# Editing a nanobody against a Prevotella protein domain

The target was a large polyvalent protein associated domain-containing protein from Prevotella, possibly just one domain of it.

Target sequence: MMETLGVQPLRKGQRITENRLTENLRAYLSACFPEATFDVRCTYTAFGRDIVWSGSPDRLDVSEAVAVMQGDAWECRSAEDGQTYTSMIDNDFTRKYGKLGVCRFFDEG

Starting nanobody: QVQLQESGGGLVQAGGSLRLSCAASGSIADYLAMGWYRQAPGKQREFVAISYPVSKSDAGSVKGRFTISRDNAKNTVYLQMNSLEPEDTAVYYCNVVYGFVIYWGQGTQVTVSA

Structure prediction before any mutation:
């Protein structure tokens, strides 16, 4: 059985705002980690967030959950230098709910 | 997507024990925290416990009586319920959250008689 978190998706052509992105992220984190308390703070980078929490999840739990909202990794190999490069591109979730920029994770215990 | 199946519920006398299981299937189940909730008739669904797959840290609201554990090889989480009391009577649900969607199992009934 499935249910949504009550977060309204963006309409076609609508752009995410910084405030709505924060609201979406808070709702998501609260559902993923019901025993934790989150403080989500905007940073000086576009759509970047400092994510601060208390409770039992550690940094890896939180960062893996947040990865859904950071987009999908797209890897390509440059023909010239053979290096693998990664870009974060939109996925089905970020198209609907916004895409996070740079995030930092602070576990306060 | 993710599919969840609970099992292990039943009728037990107060002071008894039960072990609930929740099996997850699907391509992303290995990376999902799995939570247990319960809902008694006429009450709101309440959080019971959660198991995190990466940190091995687990959390629960019923200290000392319920223990959560995880078998990652089977994508299964267990809720060991000891010293059961009549107020523990409820339908127990497991869940995972992914991509703004909550995936719920069908629930398993636990009934604790006095």
């Amino acid at each position: 059985m499935m249910e949504t978190l009550g977060v309204q998706p963006l309409r076609k052509g609508q752009r995410i705002t910084e405030n709505r992105l924060t609201e979406n992220l808070r709702a998501y984190l609260s559902a993923c980690f019901p025993e934790a308390t989150f403080d989500v703070r905007c940073t000086y980078t576009a759509f970047g967030r400092d994510i601060v929490w208390s409770g039992s999840p550690d940094r890896l739990d939180v960062s893996e959950a947040v990865a859904v909202m950071q987009g999908d990794a797209w890897e390509c190999r440059s023909a010239e230098d053979g290096q693998t490069y990664t870009s974060m591109i939109d996925n089905d979730f970020t198209r609907k709910y916004g895409k996070l920029g740079v995030c930092r994770f602070f576990d306060e215990g | 997507q993710v599919q969840l199946q609970e099992s292990g519920g039943g009728l037990v006398q107060a002071g008894g024990s039960l072990r609930l299981s929740c099996a997850a299937s699907g391509s992303i189940a290995d990376y999902l925290a799995m939570g247990w909730y319960r809902q008694a008739p006429g009450k709101q669904r309440e959080f019971v416990a959660i198991s995190y797959p990466v940190s091995k840290s687990d959390a629960g609201s019923v200290k000392g009586r319920f223990t959560i554990s995880r078998d990652n090889a089977k994508n299964t989480v267990y809720l060991q319920m000891n010293s059961l009391e009549p107020e523990d009577t409820a339908v127990y649900y497991c869940n995972v959250v992914y991509g703004f969607v909550i995936y719920w199992g069908q629930g398993t009934q636990v009934t604790v008689s006095a």

Residues are numbered sequentially along each chain, not by an antibody scheme. All structures and outcomes here came from computation, not from experiment.

The nanobody's CDR3 lay along the target's N-terminal strand, pairing backbones with target E3 and L5, while binder F100 reached into a largely hydrophobic pocket. CDR2 sat against target F33 to E35 and S56 to D61. Each variant was built on the working design, the best so far, and replaced it only by scoring higher.

## 1. Y52M

In CDR2, Y52 packed against target F33, E35, S56, P57 and D61 and hydrogen-bonded to E35. Methionine scored below it. No reliable pose emerged, perhaps because a flexible chain could not replace the ring's broad face.

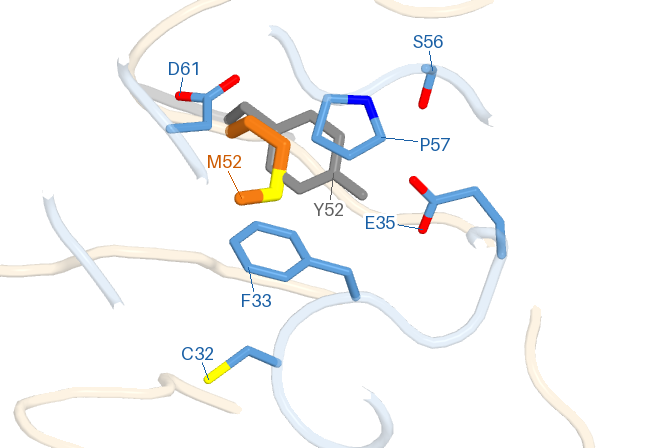
Y52M, laid onto the earlier pose near target F33, E35 and D61, with the old side chain gray, the new one orange and target residues blue. Each close-up shows one of several predicted models, with close polar atoms joined by dashes; the description keeps to bonds found in a majority of the models.

## 2. S55Y and V101R

Binder S55 touched target D58 and hydrogen-bonded to D61, while V101 in CDR3 rested on target M2. The pair was predicted to be harmful. The variant's placement was uncertain, and either edit could have been responsible.

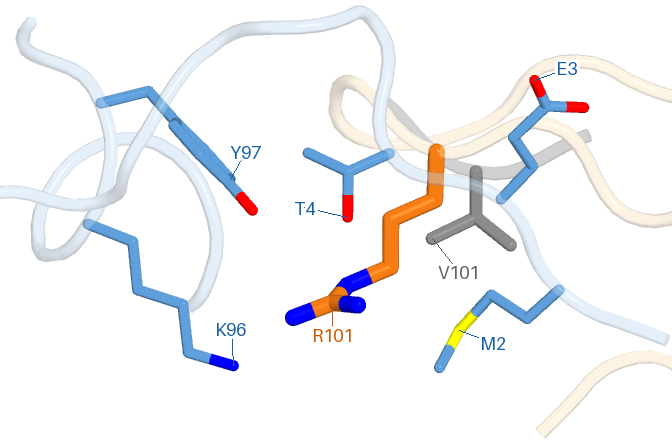
V101R beside target M2, E3 and T4.

## 3. Y52N

This edit put a small amide in place of the ring between target F33 and D61. It was expected to hurt badly. The model found no convincing pose, suggesting that hydrogen-bonding ability could not make up for lost aromatic surface.

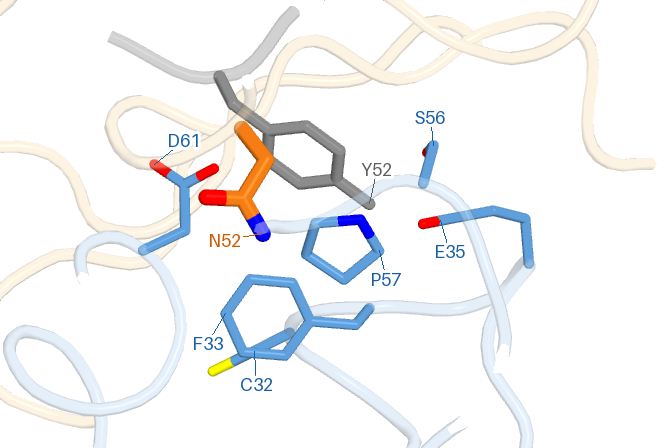
Y52N, laid onto the earlier pose near target F33, E35 and D61.

## 4. V97I and I102K

In CDR3, V97 touched target A31 and C32, while I102 paired backbones with target E3 and packed against E3 and L5. The variant scored far below the working design. With no dependable pose, the contacts offered no explanation.

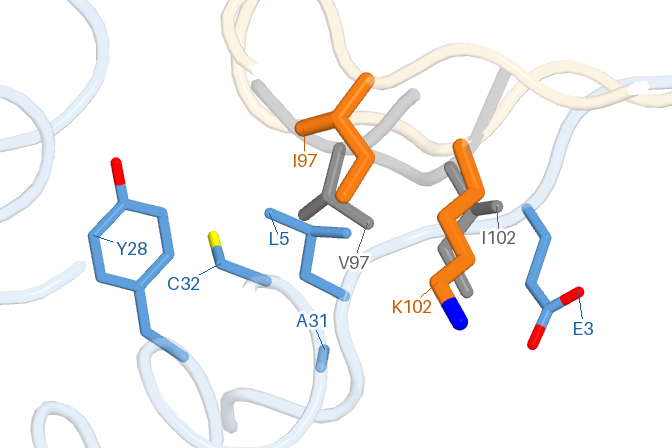
V97I and I102K with target E3, L5, A31 and C32.

## 5. V54Y and I102R

V54 in CDR2 touched only target L60, and I102 lay along the target's first strand. Together these edits were predicted to be helpful, and both entered the working design.

Y54 spread across target D58, L60 and D61, adding a backbone hydrogen bond to D61. R102 kept the pairing with E3 and reached the backbone of target A31. Either the broader ring or arginine's long polar reach may have mattered.

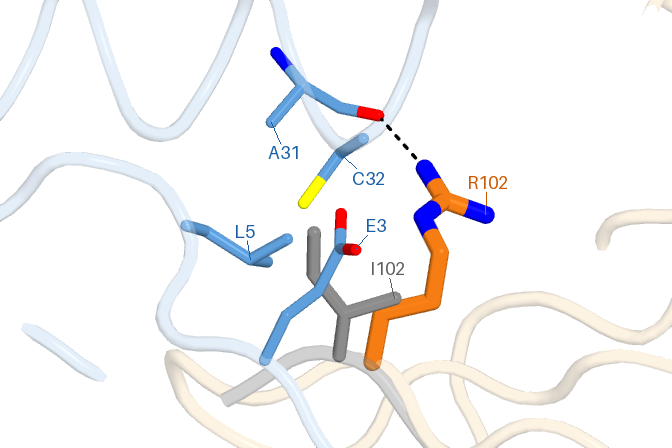
I102R with target E3, L5 and A31.

## 6. F100L

Binder F100 sat among target V7, Y28, M69, F93 and Y97, its backbone bonded to L5. Leucine scored above it and was carried forward. L100 kept the backbone bond and traded V7 for V68, while binder R102 gained contact with L5. A smaller, branched hydrophobe probably fitted the pocket more comfortably.

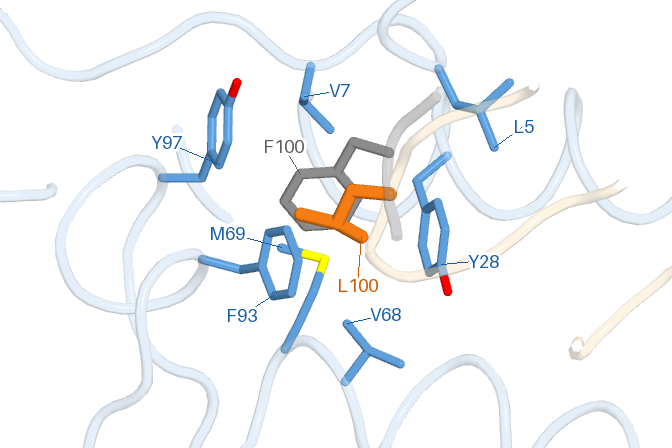
F100L among target Y28, V68, F93 and Y97.

## 7. P53R and S57T

In CDR2, P53 only grazed target D61 and E64, and S57 hydrogen-bonded to target S56. These edits were expected to hurt. R53 formed a salt bridge with E64, but T57 lost its bond, and binder Y52 and S55 lost theirs to the target backbone. Removing proline may have loosened the loop.

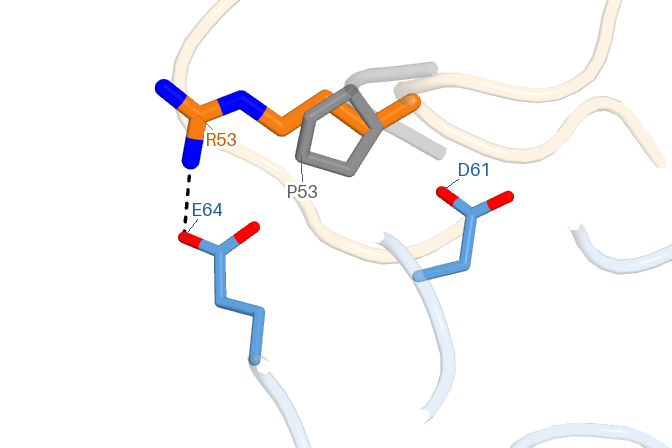
P53R beside target D61 and E64.

## 8. P53L and Y54R

P53 sat at the edge of the interface, and Y54 covered target D58, L60 and D61. The variant fell far below the working design in score. L53 reached target E64, but R54 left D58, and binder S55 lost its bond to that residue's backbone. Positive charge seemed no automatic advantage on this acidic patch.

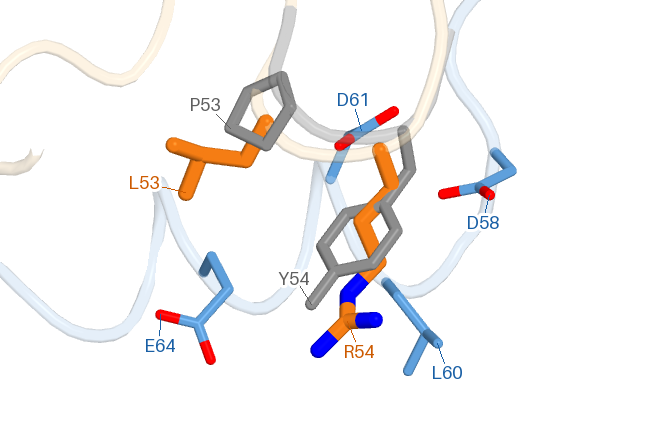
P53L and Y54R near target D58, L60, D61 and E64.

## 9. L100E

L100 occupied the pocket lined by target Y28, V68, M69, F93 and Y97. Glutamate was predicted to be very harmful. No trustworthy pose remained, consistent with the cost of burying a charge among nonpolar side chains.

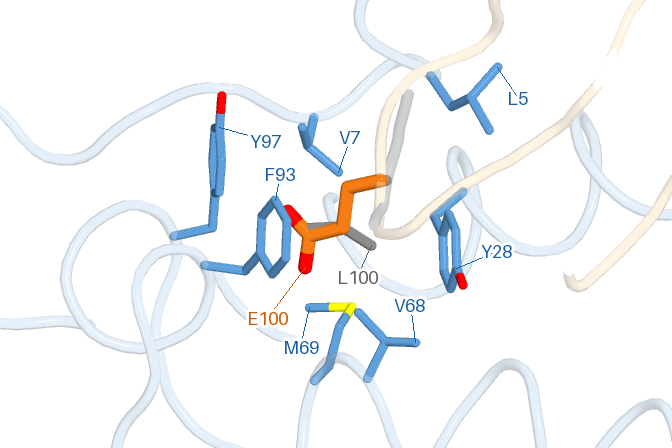
L100E, laid onto the earlier pose among target Y28, F93 and Y97.

## 10. L32Y

L32 in CDR1 packed against target C32 and A65. Tyrosine scored below leucine. It made no lasting contact, and binder Y52 lost target C32 while L100 lost its backbone bond to L5. The ring may have been too bulky here.

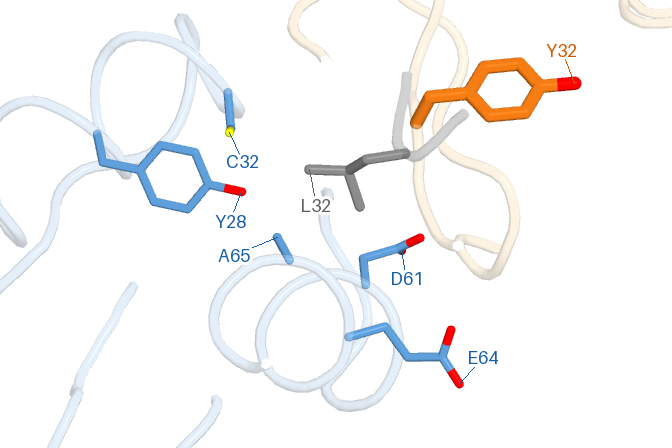
L32Y near target C32, E64 and A65.

## 11. Y52R and S55D

Binder Y52 now touched target C32, F33 and D61, and S55 hydrogen-bonded to D58 and D61. The pair was expected to hurt severely. The pose became unreliable; losing the ring and placing an acid beside two aspartates were both plausible causes.

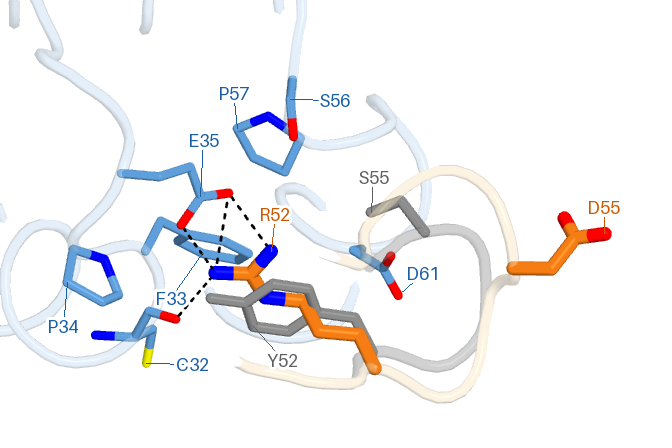
Y52R and S55D near target C32, F33 and D61.

## 12. S55K

S55 bonded to target D61 through both side chain and backbone, and also to the backbone of D58. Lysine scored far lower. It reached the backbone of target S56 but kept only the backbone bond to D61, with no salt bridge. Serine's short hydroxyl probably suited this close approach better.

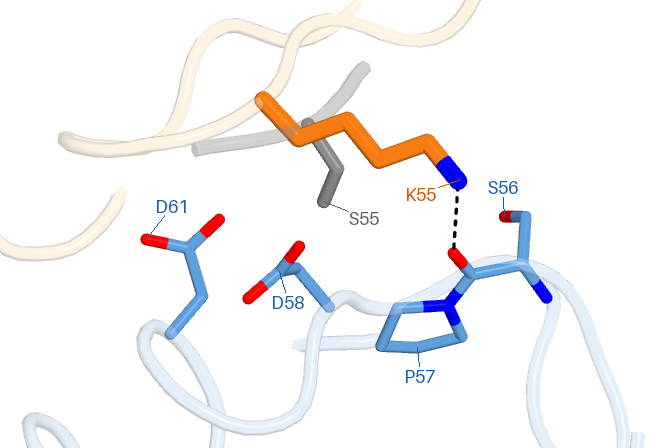
S55K near target S56, D58 and D61.

## 13. L32V and Y54L

Binder L32 touched target C32 and A65, while Y54 lay over D58, L60 and D61. Shrinking both was predicted to be harmful. V32 lost C32, L54 lost D58, and binder L100's backbone bond to L5 disappeared. Reduced packing at either site could explain the drop.

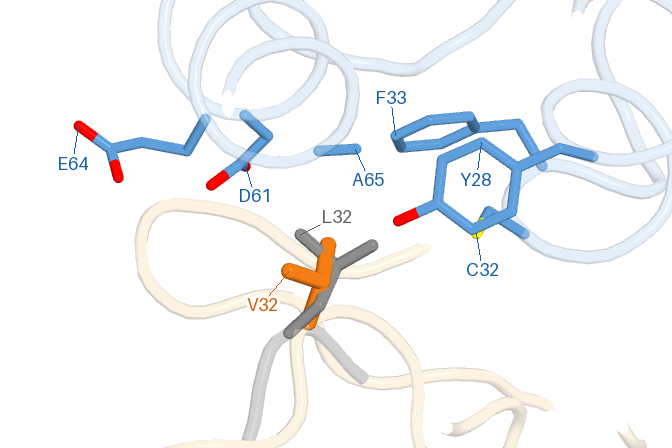
L32V near target C32 and A65.

## 14. Y54Q

This time the ring over target D58, L60 and D61 was replaced alone. The variant scored below the working design. Glutamine kept the same partners, but binder S55 and L100 lost hydrogen bonds to the target backbone. Tyrosine may have steadied the wider interface.

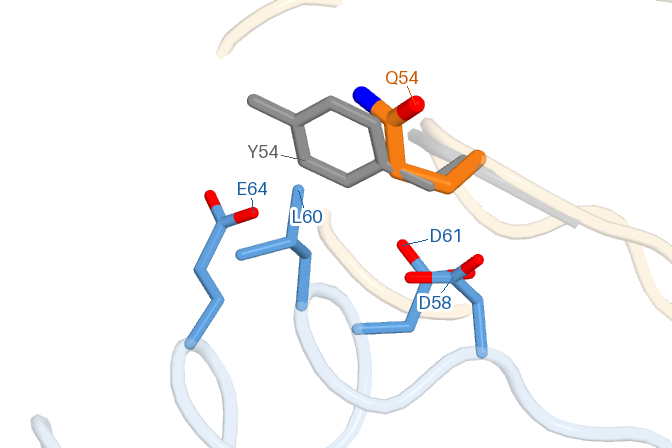
Y54Q beside target D58, L60 and D61.

## 15. Y52F and V97I

Binder Y52 hydrogen-bonded to the backbone of target C32 and packed on C32, F33 and D61; V97 touched target L5. The two edits were expected to help, and the variant became the working design.

The pose shifted. F52 packed against target C32, F33, E64 and A65, and I97 against Y28, A31 and C32. Binder S55 now bonded to E64, while L32 lost its contacts. Better nonpolar coverage around target C32 was a likely reason, though neither edit was tested alone and V97I had also appeared in the low-scoring variant 4.

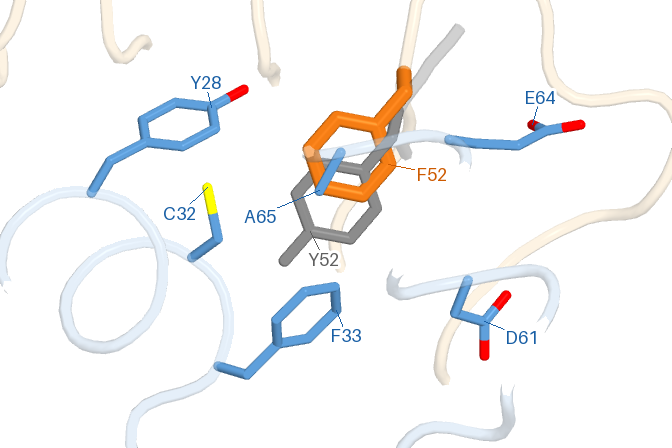
Y52F near target C32, F33, E64 and A65, with the old binder laid onto the new pose.

## 16. L100F

In the shifted pose, L100 touched target L5, V7, N24, Y28, F93 and Y97. Restoring phenylalanine was predicted to be strongly harmful. The ring gained M69 but lost packing with L5, N24 and F93, and binder R102 lost a salt bridge to E3. Again, the pocket seemed to suit leucine's shape better.

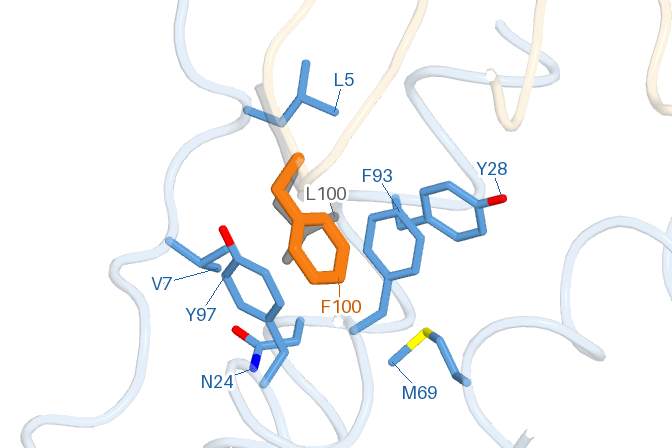
L100F among target L5, N24, Y28 and F93.

## 17. Y31R

Y31 in CDR1 packed against target V68 and hydrogen-bonded to D72. Arginine scored far below tyrosine. It held no stable contact, and binder L100 lost its backbone bond to L5. Tyrosine probably served both a nonpolar and a polar neighbour in a way arginine could not.

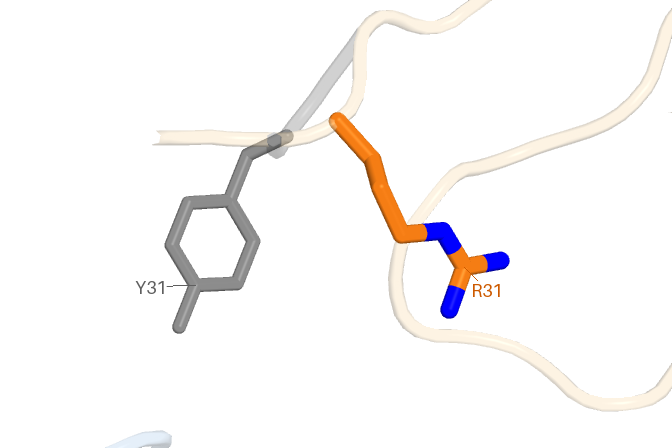
Y31R, with the old binder laid onto the new pose and no target residue close enough to draw.

## What this target wants

Variant 15 was the best overall, carrying Y52F, V54Y, V97I, F100L and I102R. It scored far above the start, with a moderately confident predicted interface.

Final nanobody: QVQLQESGGGLVQAGGSLRLSCAASGSIADYLAMGWYRQAPGKQREFVAISFPYSKSDAGSVKGRFTISRDNAKNTVYLQMNSLEPEDTAVYYCNVIYGLVRYWGQGTQVTVSA

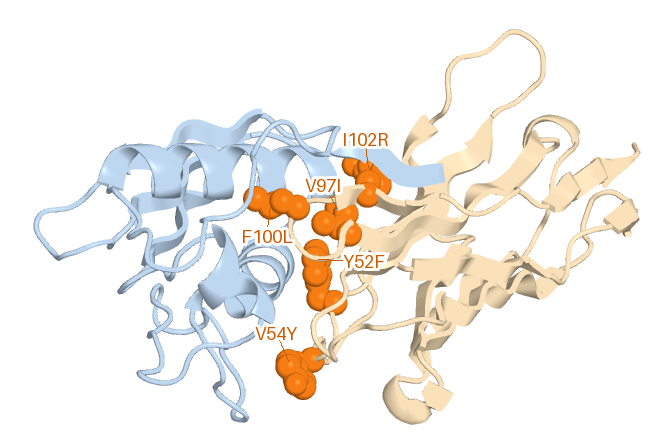
The final complex, with the target pale blue, the binder pale orange and side chains changed from the start as orange spheres.

The predictions favor a CDR3 whose backbone pairs with target M1, E3 and L5, helped by framework W104, with leucine at binder position 100 filling the pocket by target Y28, F93 and Y97. They favor an aromatic ring at binder 52 over target C32 and F33, a small serine at 55 for hydrogen bonding, and tyrosines at 31 and 54, the latter finally resting on target W74. Isoleucine at 97 and arginine at 102, which bridged to target E3, belonged to the best combination, though neither was isolated.

The predictions disfavor charge or phenylalanine at binder 100, nonaromatic residues at 52 and 54, and long or bulky ones at 55. Replacing P53 or L32 also accompanied lower scores. Despite the target's acidic surface, they do not favor simply adding positive charge: arginine at 31 and lysine at 55 each scored far below the neutral residue it replaced.